Designing a nanobody against the molybdopterin synthase sulfur carrier subunit

A phenylalanine sits among the strands of the molybdopterin synthase sulfur carrier subunit from Bacteroidota, at a site that mixes hydrophobic side chains with several glutamates and an arginine. This protein is the target, and the binder is a nanobody. All structures and binding effects here come from computation, not experiment.

Target sequence: MKINILAFGIAREIMGKQEFTLDIPSQSKVQDLLMMLENQFPKFKDLASKTIALNEEYVKMDREINPNDEIAIIPPVSGG

Starting nanobody: EVQLVESGGGLVQAGGSLRLSCVASGITRGPKKQAWYRQPPGNERDWVATIYLDYGEYADSVKGRFTVSRDNAKNTLYLQMNSLEPEDTATYYCWDRRNEIWGQGTLVTVSS

Backbone model:
């Protein structure tokens, strides 16, 4: 299924773009997506525990992803 | 309809500070991703800062000097600009991703 990725900060730098589409298995959860991204981008591993928003709402790792969902990857705010 | 109105621009000496405001009016669906851009005289519009939910992100040229924030109760986006330099002279625009609209711009002039 097709999904939209919105990446910020270091996540954008690691993946090379801020917005793009990705094809993932149907019935994937947020945690499954993060594992896939860690495999494709080894440096992404540090972001797996970071904040995820789905369709402009903060979500947990067990949230189910639907076709055409927007997944925003938000790195932690550094101190100041 | 939704409109964005910038204010707070003006003339300031180098090293000074300004705070820009962008007020959203009309029926909104709640601002989630908004940004500040600037257009220096005779140049293209450049990205300055983005706010997404509670996360702020900045262009390298303004990082550490500018802070983007939002007051959801007032539907207002802010840009706090400190340690201003002549290179910061530009018309500053706010942008809202959900409604895909721009404000009219507010001019900031930084003199040495």

Residues are numbered sequentially along each chain, not by an antibody scheme. Each round makes changes to the reference, the best design so far, and is compared with it.

Round 1. Do glycine in place of Leu53, aspartate in place of Glu57 and lysine in place of Arg97 leave the nanobody's binding unchanged? Prediction: yes, about unchanged, so the reference stays. Binder Asp57 keeps the salt bridge to target Arg12 and the hydrogen bond to the target's Gly9 backbone. Gly53 gives up most of the leucine's packing, and Lys97 trades the arginine's salt bridges for contact with target Leu6. The contacts do not explain why these losses cost so little.

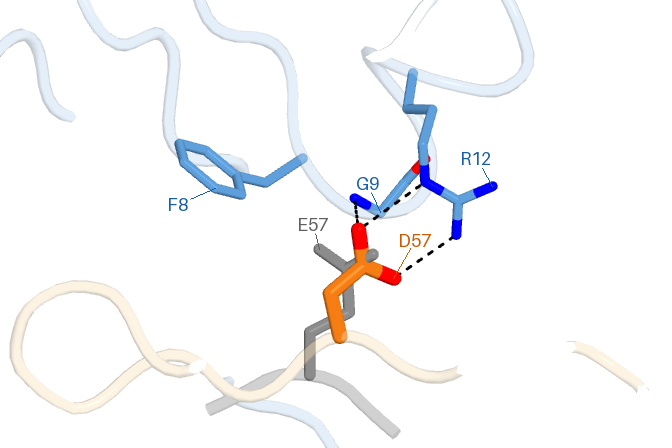
Aspartate (orange) in place of binder Glu57 (gray), with target Phe8, Gly9 and Arg12 in blue. Throughout, dashed lines are the polar contacts of just the one model drawn; a bond that most other predictions lack is treated as absent in the text.

Round 2. How would binding shift if the binder took on phenylalanine in place of Tyr52, aspartate in place of Tyr55 and glutamine in place of Glu57? Prediction: it would likely weaken greatly, with no reliable bound arrangement. In the reference, both CDR2 tyrosines lie against target Phe8 and Ile74, a hydrophobic surface that probably suits aspartate poorly.

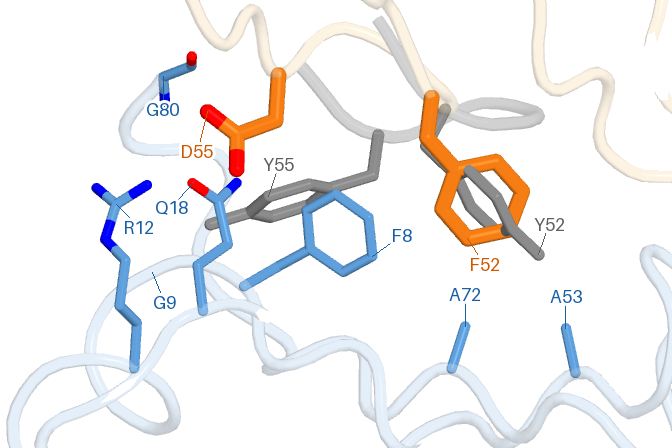
Phenylalanine and aspartate in place of binder Tyr52 and Tyr55, with target Phe8, Arg12 and Ala72.

Round 3. What happens to complex formation with tyrosine in place of binder Thr50, histidine in place of Tyr52 and tryptophan in place of Tyr55? Prediction: it is strongly disfavoured, and the binder's placement becomes uncertain. Thr50 only grazes target Phe8, but larger rings at 50 and 55 may crowd that area, while histidine offers less hydrophobic surface.

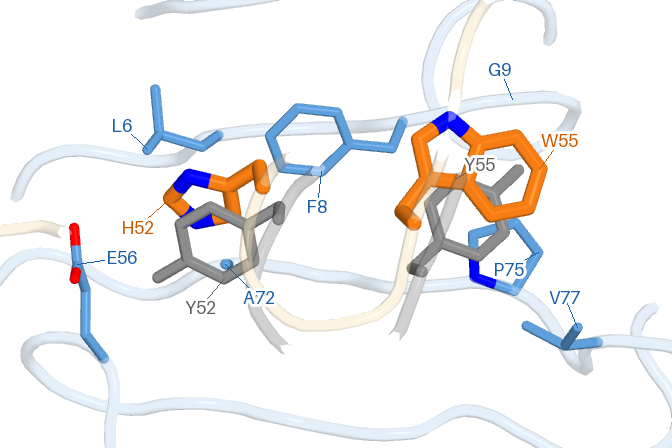
Histidine and tryptophan in place of binder Tyr52 and Tyr55, with target Leu6, Phe8 and Pro75.

Round 4. If the binder carried isoleucine in place of Leu53 and threonine in place of Gly56, would binding get stronger? Prediction: yes, it would, and this becomes the reference. Ile53 rests against target Glu56 and Tyr58, as leucine does, and Thr56 makes no lasting contact. Binder Asp54 exchanges a backbone hydrogen bond to target Tyr58 for packing against it. The two beta-branched residues may steady CDR2.

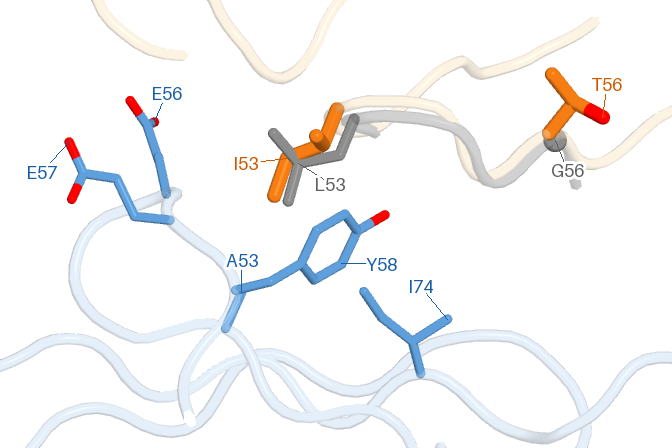
Isoleucine and threonine in place of binder Leu53 and Gly56, with target Glu56, Glu57 and Tyr58.

Round 5. Do valine in place of binder Tyr52, leucine in place of Ile53 and glutamine in place of Arg97 leave binding unchanged? Prediction: no, it drops sharply, and no dependable complex emerges. Valine is probably too short to span target Leu6, Phe8, Ala72 and Ile74 as tyrosine does, and glutamine cannot reproduce the salt bridges to target Glu19 and Glu70.

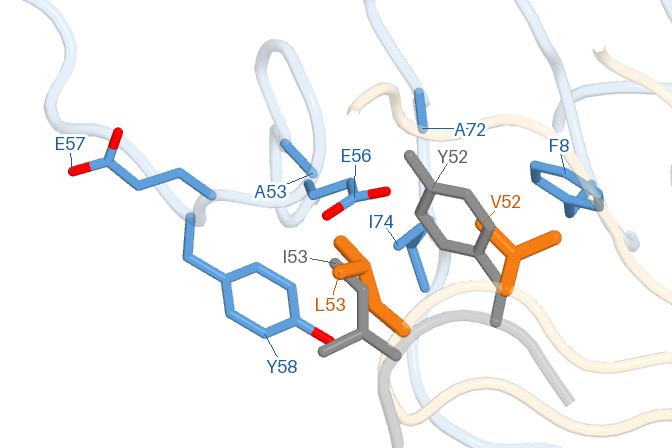
Valine and leucine in place of binder Tyr52 and Ile53, with target Phe8, Tyr58 and Ile74.

Round 6. How would binding shift if the binder took on asparagine in place of Lys32 and valine in place of Glu57? Prediction: it would likely weaken. Asn32, in CDR1, adds a hydrogen bond to target Glu56, but Val57 loses the links to target Gly9 and Arg12. The missing carboxylate is the likelier cause.

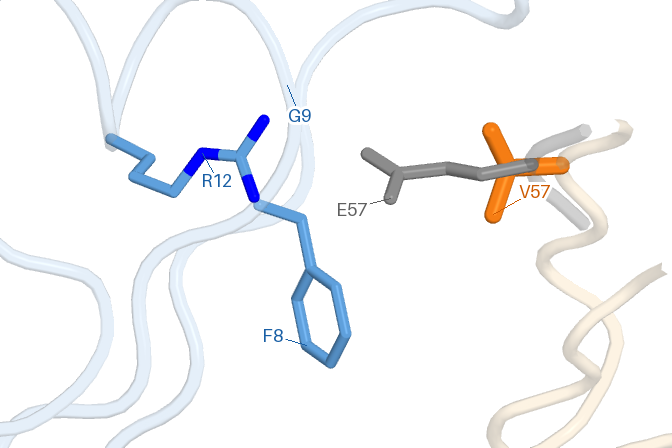
Valine in place of binder Glu57, with target Phe8, Gly9 and Arg12.

Round 7. How does complex formation fare with isoleucine in place of binder Tyr52, valine in place of Ile53 and proline in place of Tyr55? Prediction: it is heavily disfavoured, with no clear docking position. Both tyrosine rings that meet target Phe8 are gone, and proline may also distort CDR2.

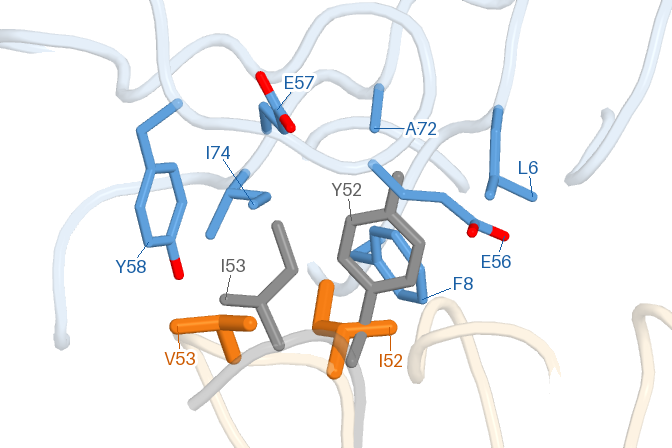
Isoleucine and valine in place of binder Tyr52 and Ile53, overlaid on the reference pose, with target Phe8, Tyr58 and Ile74.

Round 8. If the binder carried proline in place of Tyr52, tryptophan in place of Asp54 and leucine in place of Tyr55, would binding get stronger? Prediction: no, it would weaken severely, leaving the complex ill defined. The changes remove the aspartate that hydrogen-bonds to target Tyr58 along with both tyrosines, and nonpolar replacements apparently do not compensate.

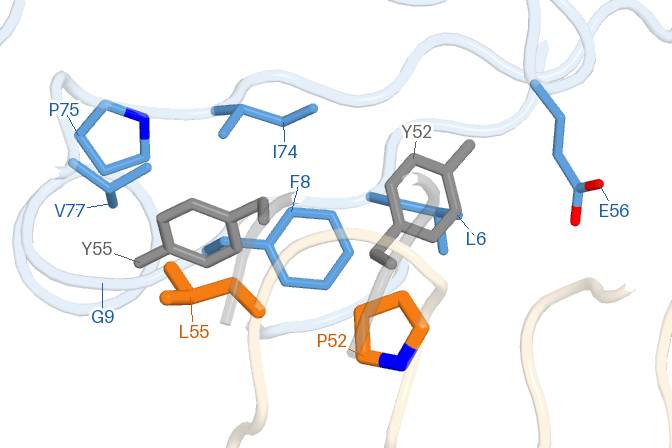
Proline and leucine in place of binder Tyr52 and Tyr55, with target Leu6, Phe8 and Ile74.

Round 9. Do histidine in place of binder Lys32, leucine in place of Ile53 and alanine in place of Tyr55 leave binding unchanged? Prediction: no, it falls steeply. The binder finds no convincing fit even with Tyr52 present, perhaps because alanine's methyl group cannot cover target Phe8, Ile74 and Pro75 as Tyr55 does.

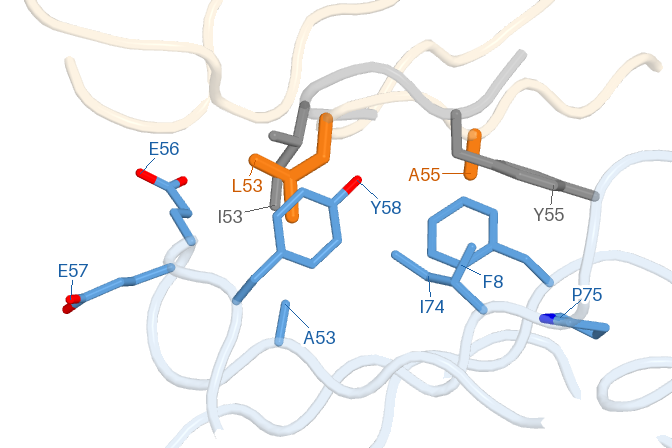
Alanine and leucine in place of binder Tyr55 and Ile53, with target Phe8, Tyr58 and Pro75.

Round 10. How would binding shift if the binder took on tryptophan in place of Asp54 and valine in place of Tyr55? Prediction: it would probably become far weaker, with no trustworthy geometry. Tryptophan may be too bulky where aspartate meets target Tyr58, and valine too small to reach from target Phe8 to Pro75.

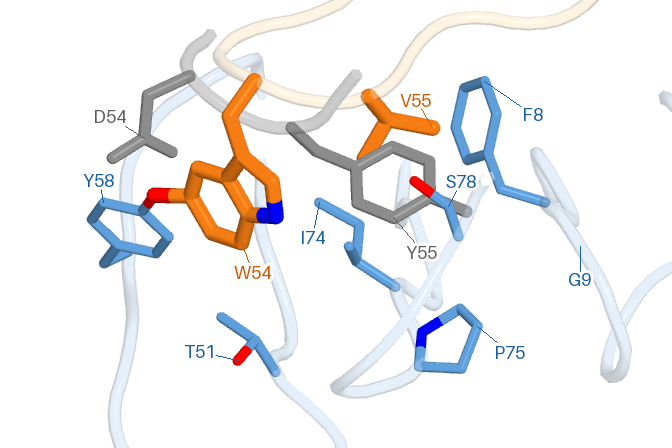
Valine and tryptophan in place of binder Tyr55 and Asp54, with target Phe8, Tyr58 and Pro75.

Round 11. What happens to complex formation with phenylalanine in place of binder Tyr52, valine in place of Tyr55 and tryptophan in place of Arg97? Prediction: it is strongly disfavoured, and the interface is unresolved. Position 52 stays aromatic, but 55 loses its ring and CDR3 loses the charge paired with target Glu19 and Glu70. Any of the three could contribute.

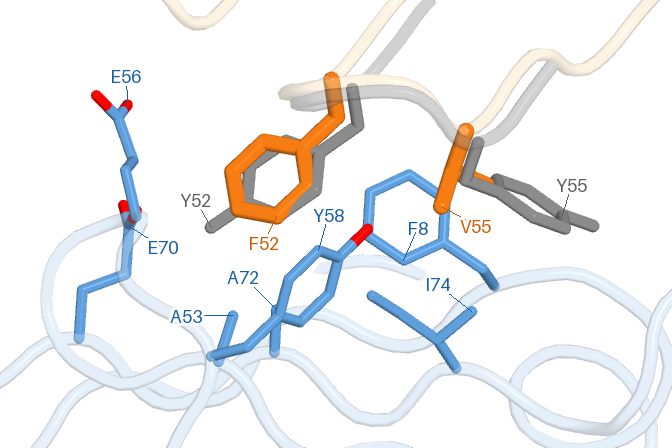
Phenylalanine and valine in place of binder Tyr52 and Tyr55, with target Phe8, Ala72 and Ile74.

Round 12. If the binder carried phenylalanine in place of Tyr52, aspartate in place of Ile53 and serine in place of Arg98, would binding get stronger? Prediction: no, it would weaken greatly, with no settled binding mode. Serine cannot keep the salt bridge to target Glu56, and aspartate brings a negative charge where isoleucine touches that same glutamate, so repulsion is plausible.

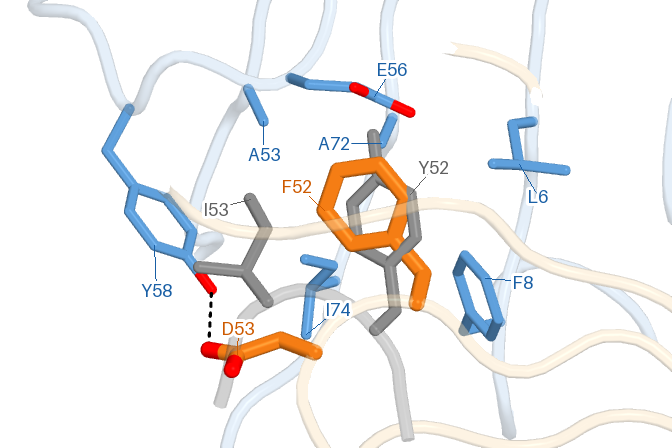
Phenylalanine and aspartate in place of binder Tyr52 and Ile53, with target Phe8, Glu56 and Tyr58.

Round 13. Do asparagine in place of binder Lys32 and leucine in place of Ile53 leave binding unchanged? Prediction: yes, roughly, and the reference stays. Asn32 again hydrogen-bonds to target Glu56, and Leu53 keeps isoleucine's partners. Tolerance of asparagine here points to valine as the problem in round 6.

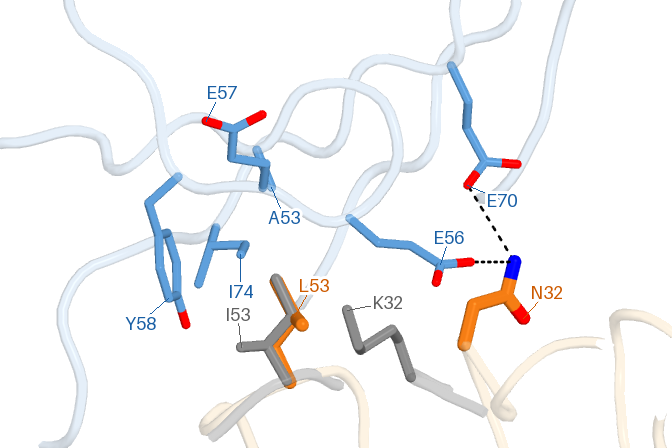
Leucine and asparagine in place of binder Ile53 and Lys32, with target Glu56 and Tyr58.

Round 14. How would binding shift if the binder took on lysine in place of Arg29 and proline in place of Tyr55? Prediction: it would likely weaken drastically, and the binder cannot be placed reliably. Arg29 has no stable target contact and lysine keeps its charge, so suspicion falls on proline, which removes the ring lying against target Phe8, Ile74 and Pro75.

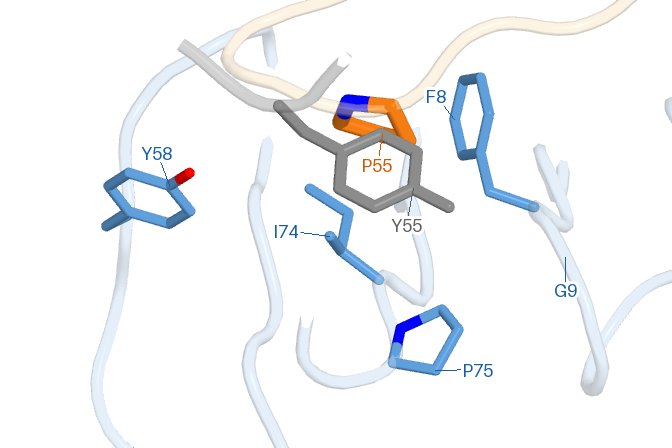
Proline in place of binder Tyr55, with target Phe8, Ile74 and Pro75.

Round 15. How does complex formation fare with asparagine in place of binder Pro31, glycine in place of Lys32 and leucine in place of Lys33? Prediction: it is favoured, and all three CDR1 changes enter the reference. Asn31 gains a hydrogen bond to the backbone of target Glu56, though Gly32 now only brushes that residue. Leu33 contacts both target Leu6 and Phe8, where lysine meets only Phe8. The new bond and broader hydrophobic cover may both help.

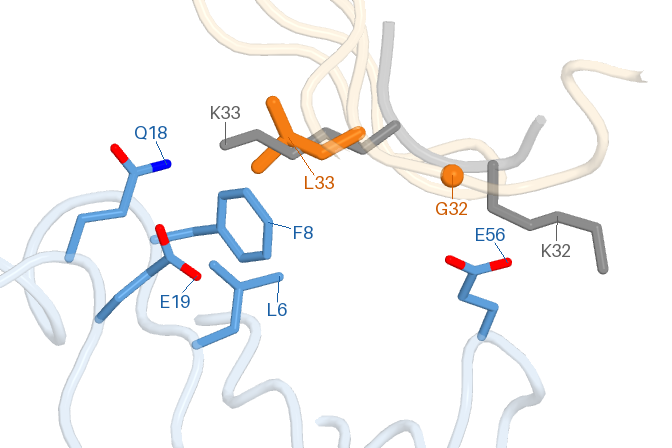
Leucine and glycine in place of binder Lys33 and Lys32, with target Leu6, Phe8 and Glu56.

Round 16. If the binder carried tyrosine in place of Asn31 and histidine in place of Tyr52, would binding get stronger? Prediction: no, it would weaken instead. Tyr31 loses the hydrogen bond to target Glu56. His52 keeps target Phe8 but loses Leu6, Glu56, Ala72 and Ile74, suggesting that a smaller, more polar ring fills this space poorly.

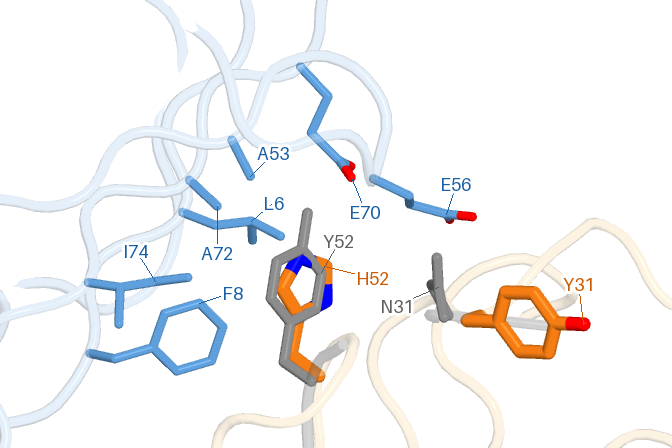
Histidine and tyrosine in place of binder Tyr52 and Asn31, with target Leu6, Phe8 and Glu56.

Round 17. Do aspartate in place of binder Thr50, tryptophan in place of Tyr52 and methionine in place of Tyr55 leave binding unchanged? Prediction: no, it goes down sharply, with no credible bound structure. Aspartate puts a charge near target Phe8, and the other two, though hydrophobic, may not match the tyrosines' fit against it.

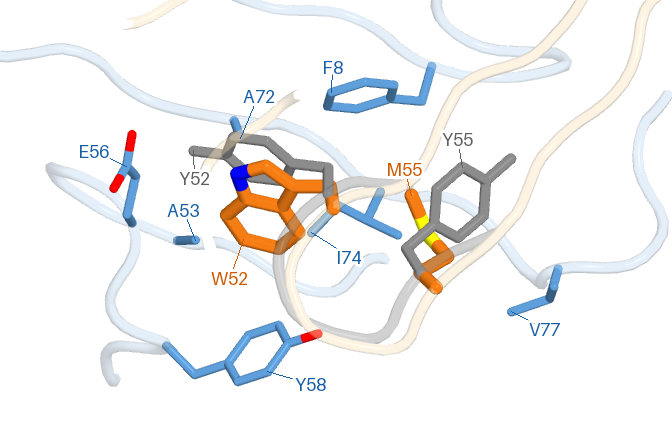
Tryptophan and methionine in place of binder Tyr52 and Tyr55, with target Phe8, Ile74 and Val77.

Round 18. How would binding shift if the binder took on serine in place of Arg29, asparagine in place of Arg98 and aspartate in place of Glu100? Prediction: it would probably strengthen, and all three are kept. Asn98, in CDR3, turns the salt bridge with target Glu56 into a hydrogen bond, while binder positions 29 and 100 have no persistent contact before or after. These contacts leave the gain unexplained.

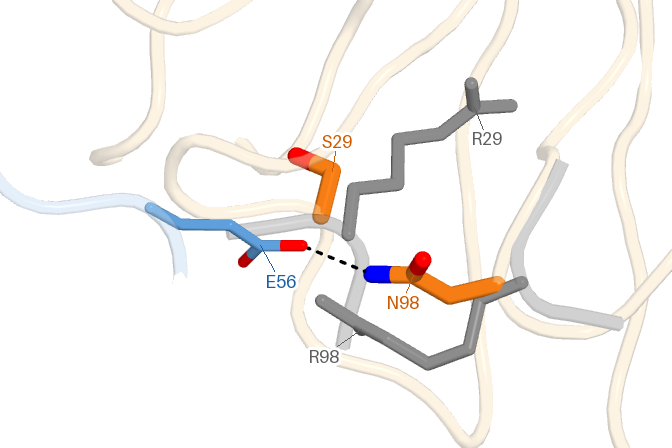
Asparagine and serine in place of binder Arg98 and Arg29, with target Glu56.

The best design combines the changes of rounds 4, 15 and 18. Its interface is modelled with confidence, and it is predicted to bind far better than the starting nanobody.

Final nanobody: EVQLVESGGGLVQAGGSLRLSCVASGITSGNGLQAWYRQPPGNERDWVATIYIDYTEYADSVKGRFTVSRDNAKNTLYLQMNSLEPEDTATYYCWDRNNDIWGQGTLVTVSS

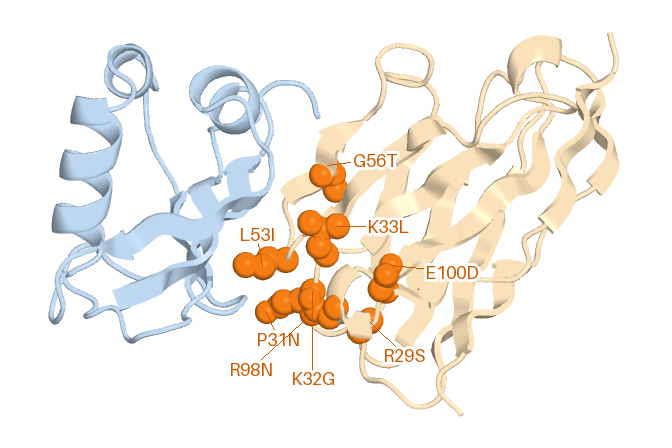
The whole final complex, with the target pale blue, the binder pale orange and side chains that differ from the start as orange spheres.

What does this target want from a binder? The predictions favour two tyrosines over its hydrophobic patch: binder Tyr52 on target Leu6, Phe8, Ala72 and Ile74, and binder Tyr55 on target Phe8, Ile74, Pro75 and Val77. Neither is changed alone, but every variant replacing either fares worse. Aliphatic side chains extend the packing, with binder Leu33 on target Leu6 and Phe8, and binder Ile53 along target Glu56 to Tyr58.

Around this core, the predictions favour polar partners: an acidic residue at binder position 57 for target Gly9 and Arg12, binder Asp54 for target Tyr58, and binder Asn31 and Asn98 for target Glu56. Binder Arg97 pairs with target Glu19 and Glu70, although one variant with lysine there holds level. The predictions argue against replacing either tyrosine and, more tentatively, against aspartate at binder position 53, tryptophan at 54 or valine at 57.